Design review of a minibinder against a DUF924 protein

The target was a DUF924 domain-containing protein from Enterobacteriaceae. Its site spanned helices and loops, including Phe20 to Arg25, Arg72 and Arg73, the helix bearing Gln142 and His143, and the stretch around Phe179. All structures and binding effects were computed, not measured, and may be mistaken.

Target sequence: MDYREILHFWFSELKPGQWFRQSNRTDTRIRTRFFDVWQAATRGELAGWRGNISGRLAEILVLDQFSRNLWRRDARAFTQDGMALVLAQEALRQPDFGALGRVRRNFILMPFMHAESAVIQAQALRLFDIPGNEQTLRTARQHHFLIAQFGRYPHRNAVLGRDSTPGELDFMARESFAFMKRPSG

Starting binder: MKLDPNKVYTDEERIEFLKEMVKEYGFDDESFEKLKKILENDDDVDELLKELTERELALYIHFLYLLNPDPIYPFYVANKFFGDRADDPFFKR

Co-folded model of the target and the binder:
Amino acid sequence: MDYREILHFWFSELKPGQWFRQSNRTDTRIRTRFFDVWQAATRGELAGWRGNISGRLAEILVLDQFSRNLWRRDARAFTQDGMALVLAQEALRQPDFGALGRVRRNFILMPFMHAESAVIQAQALRLFDIPGNEQTLRTARQHHFLIAQFGRYPHRNAVLGRDSTPGELDFMARESFAFMKRPSG
Amino acid sequence: MKLDPNKVYTDEERIEFLKEMVKEYGFDDESFEKLKKILENDDDVDELLKELTERELALYIHFLYLLNPDPIYPFYVANKFFGDRADDPFFKR
């Protein structure tokens, strides 16, 4: 599989509103076309893609994003996050990292935002803080807030078989409630 | 309404859950039809979201939190449509 097929699918076939949305149709498209590529990526078999920054981005997308599309409400959505993060750290060291436009840069660095680590989250805030990136930086701050408060993402607890603390349960019960607690009807 | 944290729901099941939430929070059939259209349409989602009232959008964000163990998409929606108000601590209340 040519890594250019991954990039074409993600950046040309999908619209931005589809990237993070839970959609059974999109998930089926990924499973049908790219499940074998995902398996190869989890085994480290795509090292040949690391010859340039675009190939590195494609490998990271498969590990970080396709895992989430393939494994909804399943621990396997997160199993490859460590490998994706290490690959993103190595991508940052590449001479051609700076060739990425803002949107592609956001995706190659997304594993930093997904890390349940205060150290990595501090790095994510700096990495996403660039001109024109205000919406993504706001998202990174929201992720950082959760890790600063809880050391982890409380919404993952059930899927990962982790017992939530009383503080995490209280937080999850109050989400979005400013608009929903007493609907005016 | 109880969600199984490990179940992937069909589109039909998601629509039925949405219908229950619309009733529970006192929204009308017009709101339900707008939100149902959003669930059924992958290509024009962001344009359809622009047609929601703030109350309908907040219901949709809450719906997304209940169905997604990863907050990235509800954060995306909140940031895109509420802007600076998305830094409001409503996500931590």

Each mutant was made from the best design so far, the incumbent. Mutated residues are always the binder's, and the residues they touch are the target's.

The first mutant had threonine in place of Pro69, which lay against target Arg73, and asparagine in place of Ile72, which touched Phe20 and His143. Versus the start, it was predicted to bind better, and it became the incumbent. Thr69 kept the Arg73 contact, while Asn72 stayed against Phe20 and hydrogen-bonded to His114 and His143. An amide may suit those histidines, though neither mutation was tested alone.

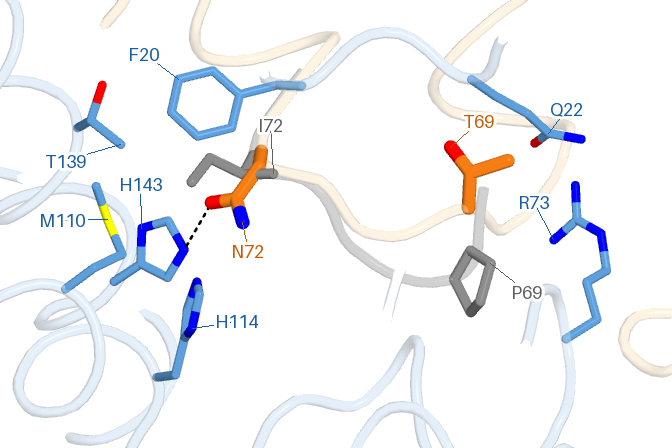
Asparagine for Ile72 and threonine for Pro69 (old side chains gray, new orange), with target Phe20, Arg73, His114 and His143 in blue. These views use one predicted model apiece and draw its polar contacts as dashes; the text counts only contacts that most of the models share.

Next came aspartate in place of loop residue Asn68, which grazed Arg73 and His155, and asparagine in place of Lys80, which grazed Gln135. With these in place, predicted binding rose, and both were kept. Neither new residue made much contact, but the added net negative charge may have suited this arginine-rich site.

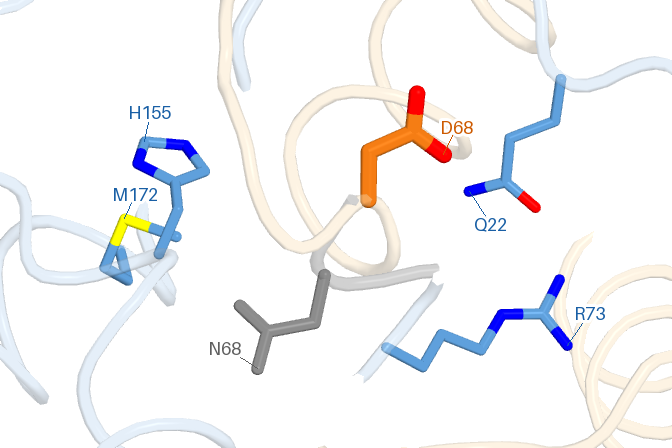
Aspartate for Asn68, with target Gln22, Arg73 and His155.

Phenylalanine went in place of Tyr73, which rested on Phe20 and Arg21, and arginine in place of Lys92, which brushed Ser176. When they were introduced, modelled binding was greatly weakened. The pose shifted, Phe73 kept both partners, and Arg92 had no lasting contact. The tyrosine hydroxyl may have mattered, but the contacts did not show how.

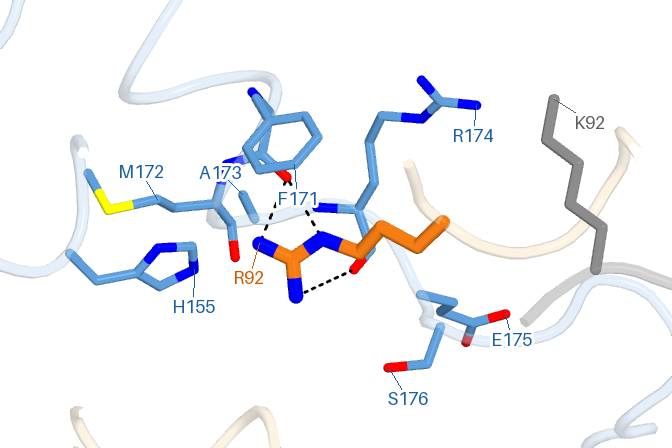
Arginine for Lys92, with target Glu175 and Ser176, the old binder laid onto the new pose.

Glutamate in place of Asp11, which formed a salt bridge with Arg73, came with tryptophan in place of Tyr73, the neighbor of Phe20 and Arg21. For this mutant, predicted affinity declined sharply. Trp73 kept its partners, but Glu11 lost the bridge, suggesting that side-chain length mattered as well as charge.

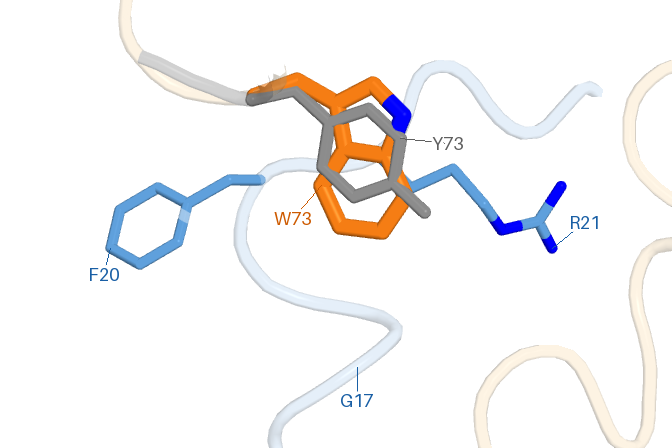
Tryptophan for Tyr73, with target Gly17, Phe20 and Arg21.

Isoleucine went in place of Val8, which touched Arg73, Ala158 and Val159, and aspartate in place of Asn79, whose side chain hydrogen-bonded to Thr139 and Gln142. The binder's computed hold was much weaker. In a shifted pose, Ile8 met Arg72, and Asp79 traded its hydrogen bonds for a salt bridge with Arg138. Aspartate lacks the amide's hydrogen-bond donor, a possible cause.

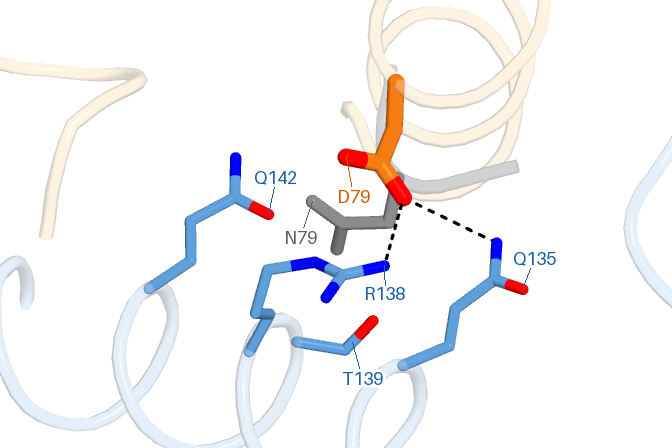
Aspartate for Asn79, with target Arg138, Thr139 and Gln142.

Methionine went in place of both Phe75, which covered Thr139, Gln142, His143 and Leu146, and Phe90, which touched Gln142. In the prediction, the pair seemed to hurt binding. Met90 reached Phe171, Arg174 and Ser176, but Met75 lost Thr139 and Leu146. A flexible chain probably covered that helix less well than a ring.

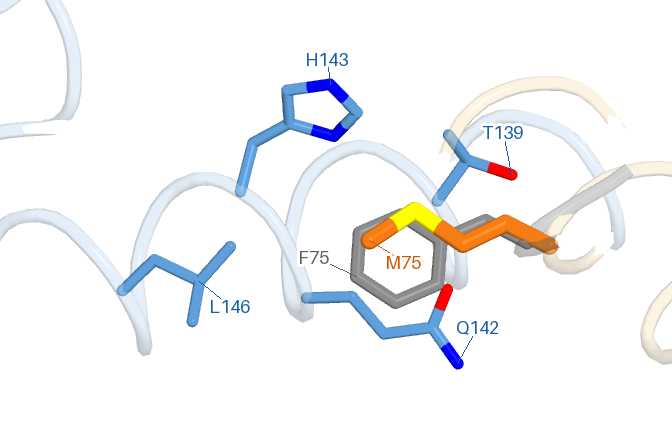
Methionine for Phe75, with target Thr139, Gln142, His143 and Leu146.

Valine in place of Pro5, which touched Leu169, accompanied isoleucine in place of Phe75, on that same target helix. Versus the incumbent, this mutant was predicted to bind far worse. Val5 only grazed Ala158, and Ile75 retained just Gln142, suggesting that a short branched chain could not span the patch.

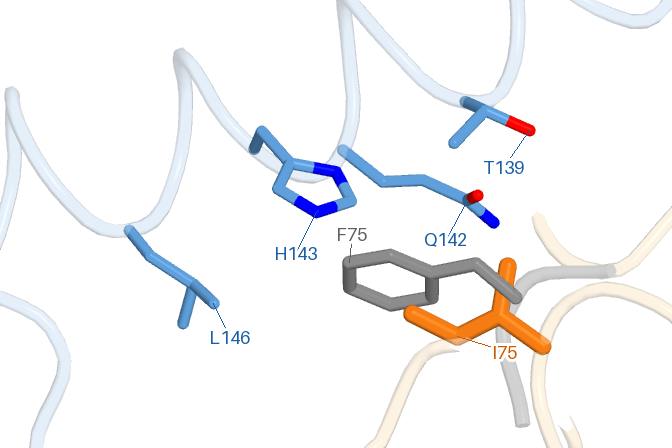
Isoleucine for Phe75, with target Gln142, His143 and Leu146.

Arginine went in place of Tyr76, which lay on Pro16, Gly17 and Phe20, and phenylalanine in place of Pro89, which had no regular partner. With these in place, modelled binding rose, and both were carried forward. The pose shifted, with Arg76 against Phe20 and Thr139, and Phe89 against Ser176 and Phe179. The new aromatic contact plausibly helped, though its share was not isolated.

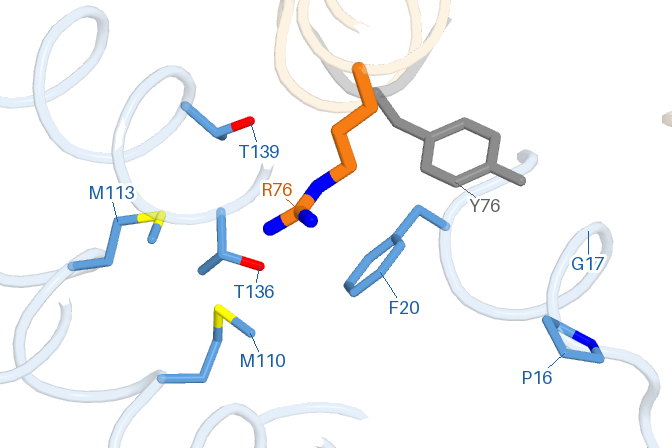
Arginine for Tyr76, with target Pro16, Phe20 and Thr139.

Phenylalanine in place of Tyr60, which hydrogen-bonded to Arg21, was paired with serine in place of Asp68, now against Gln22. When they were introduced, predicted binding was greatly weakened. Phe60, lacking the hydroxyl, lost its bond, and Ser68 only skimmed Arg73 and His155. Either loss could have been responsible.

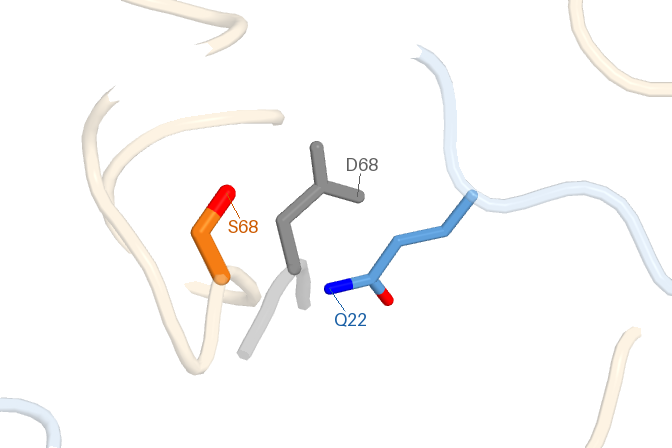
Serine for Asp68, with target Gln22.

Phenylalanine went in place of Tyr25, which touched Met180, and valine in place of Ile38, whose backbone bonded to Arg21. Computed affinity held about steady, and the incumbent stayed. Phe25 touched Phe177 and Met180, and Val38 kept the backbone bond, so the removed hydroxyl and methyl groups seemed dispensable.

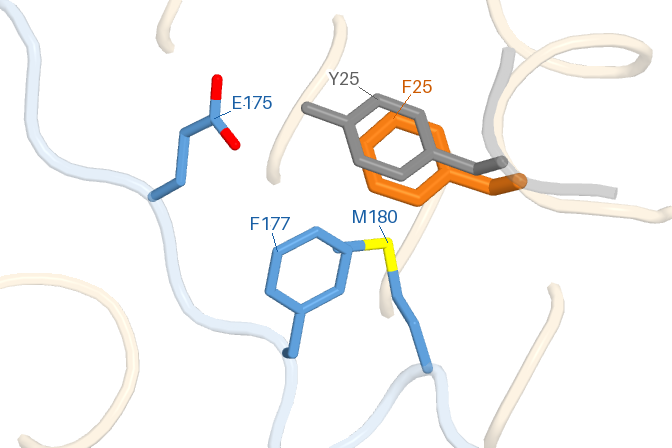
Phenylalanine for Tyr25, with target Phe177 and Met180.

Tryptophan in place of Phe27, which had no steady partner, came with methionine in place of Asn72, then against His143. In this mutant, the predicted hold was weaker. Trp27 grazed Met180 and Arg182, while Met72 touched Phe20, Met113 and His143. As with the original isoleucine, a nonpolar chain may have suited this spot less well.

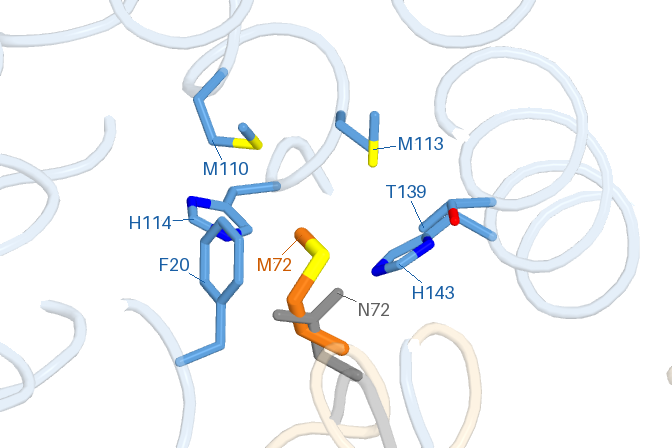
Methionine for Asn72, with target Phe20, Met113 and His143.

Asparagine went in place of Asp68, beside Gln22, and leucine in place of Tyr73, beside Phe20 and Arg21. The pair seemed to hurt modelled binding badly. Asn68 made only glancing contacts, while Leu73 kept both partners. Losing the charge or the ring could each have contributed.

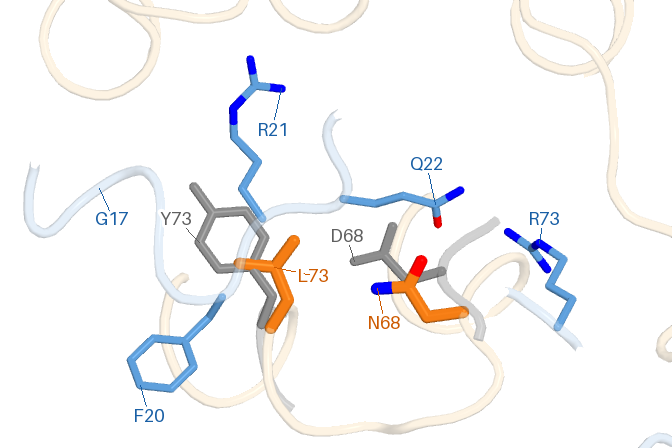
Leucine for Tyr73 and asparagine for Asp68, with target Phe20, Arg21 and Gln22.

Arginine in place of Leu67, whose backbone bonded to Arg73, accompanied lysine in place of Arg76, which touched Phe20 and Thr139. Versus the incumbent, the mutant was predicted to bind far worse. No reliable pose emerged, so repulsion between binder Arg67 and target Arg73 was only a guess.

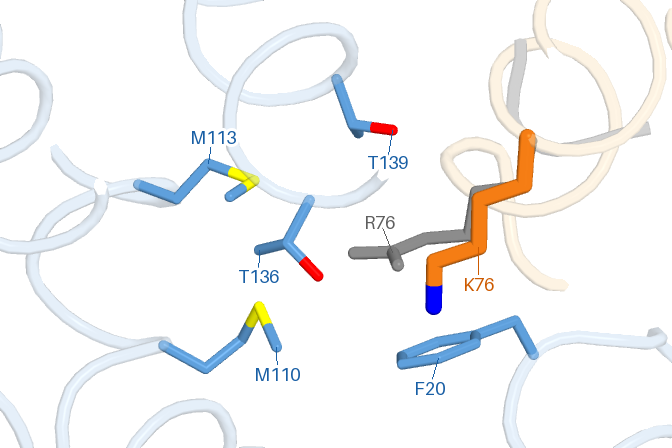
Lysine for Arg76, with target Phe20 and Thr139, the mutant laid onto the earlier pose.

Isoleucine went in place of Tyr25, next to Met180, and alanine in place of Phe75, which covered Gln142, His143 and Leu146. With these in place, computed binding fell steeply. Ile25 still touched Met180, but Ala75 scarcely reached Gln142, again pointing to the missing ring.

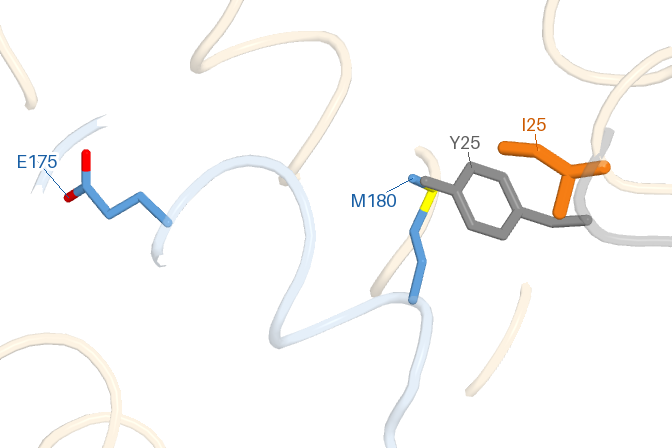
Isoleucine for Tyr25, with target Glu175 and Met180.

Glutamate went in place of both Asp11, now bonded to Asn24 and Arg25, and Asp68, against Gln22. When they were introduced, predicted binding was greatly weakened. Glu11 lost its partners and Glu68 only brushed His155. Charge was unchanged, so the longer chains probably fitted poorly.

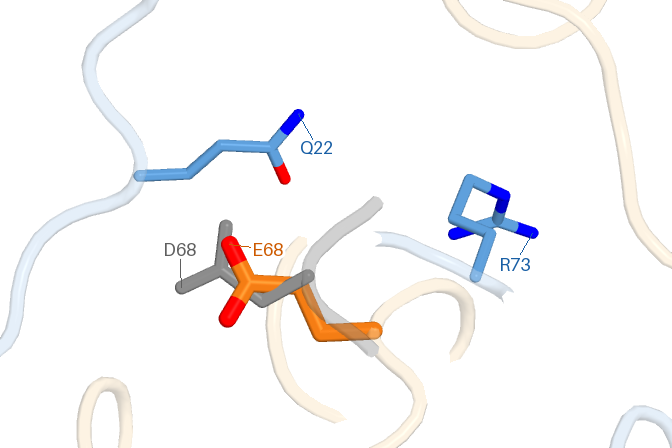
Glutamate for Asp68, with target Gln22 and Arg73.

Glycine in place of Asp68, the neighbor of Gln22, came with lysine in place of Asn80, which grazed Gln135. For this mutant, modelled affinity declined. Gly68 lost Gln22, and Lys80 still only grazed Gln135. A looser loop or reduced negative charge might explain it.

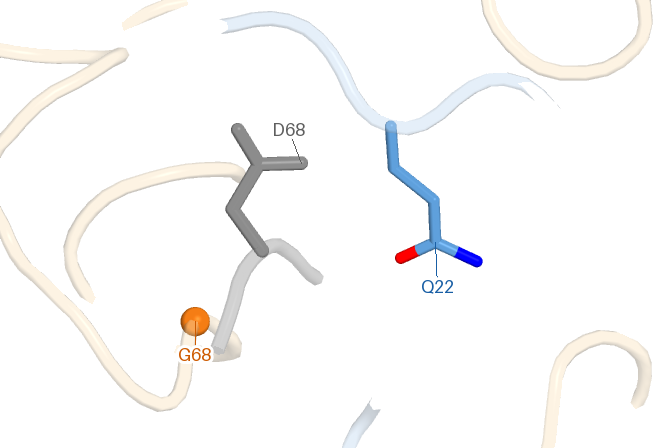
Glycine for Asp68, with target Gln22.

Tyrosine went in place of Arg76, against Phe20 and Thr139, and isoleucine in place of Phe91, which touched Gln142, Phe145, Leu146 and Phe171. The predicted hold was essentially unchanged, and the incumbent stayed. In a shifted pose, Tyr76 lay on Pro16, Gly17 and Phe20, while Ile91 kept Gln142 and Phe145. Both positions seemed tolerant, unless opposing effects cancelled.

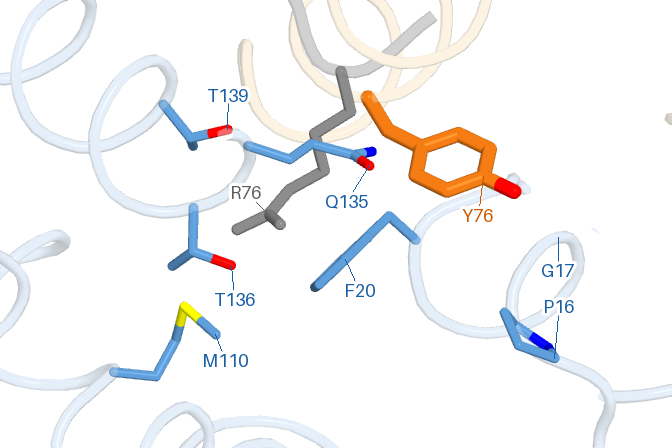
Tyrosine for Arg76, with target Pro16, Gly17 and Phe20.

The best design overall carried Asp68, Thr69, Asn72, Arg76, Asn80 and Phe89. It was predicted to bind far better than the start, with a confidently modelled interface.

Final binder: MKLDPNKVYTDEERIEFLKEMVKEYGFDDESFEKLKKILENDDDVDELLKELTERELALYIHFLYLLDTDPNYPFRVANNFFGDRADDFFFKR

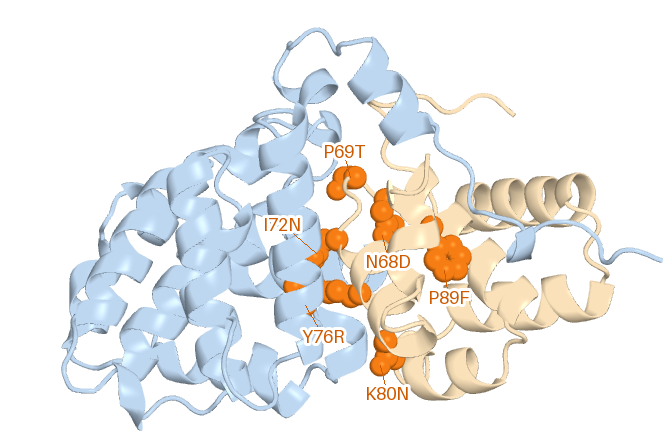
The final complex, target pale blue and binder pale orange, with side chains that differ from the start as orange spheres.

The predictions favored a binder helix carrying a ring at 75 against target Gln142, His143 and Leu146, an amide at 72 beside His143, another at 79 bonding to Thr139 and Gln142, and tyrosine at 73 against Phe20 and Arg21. Around it, they favored short acidic side chains at binder positions 11 and 68, tyrosine at 60 for target Arg21, and a ring at 89 for target Phe179. Because mutations came in pairs, each preference remained an inference. On that evidence, the binder changes to avoid were removing the ring at 75, replacing Tyr60 or Tyr73, lengthening either aspartate, making 72 nonpolar or 79 acidic, and adding positive charge near the target's Arg73.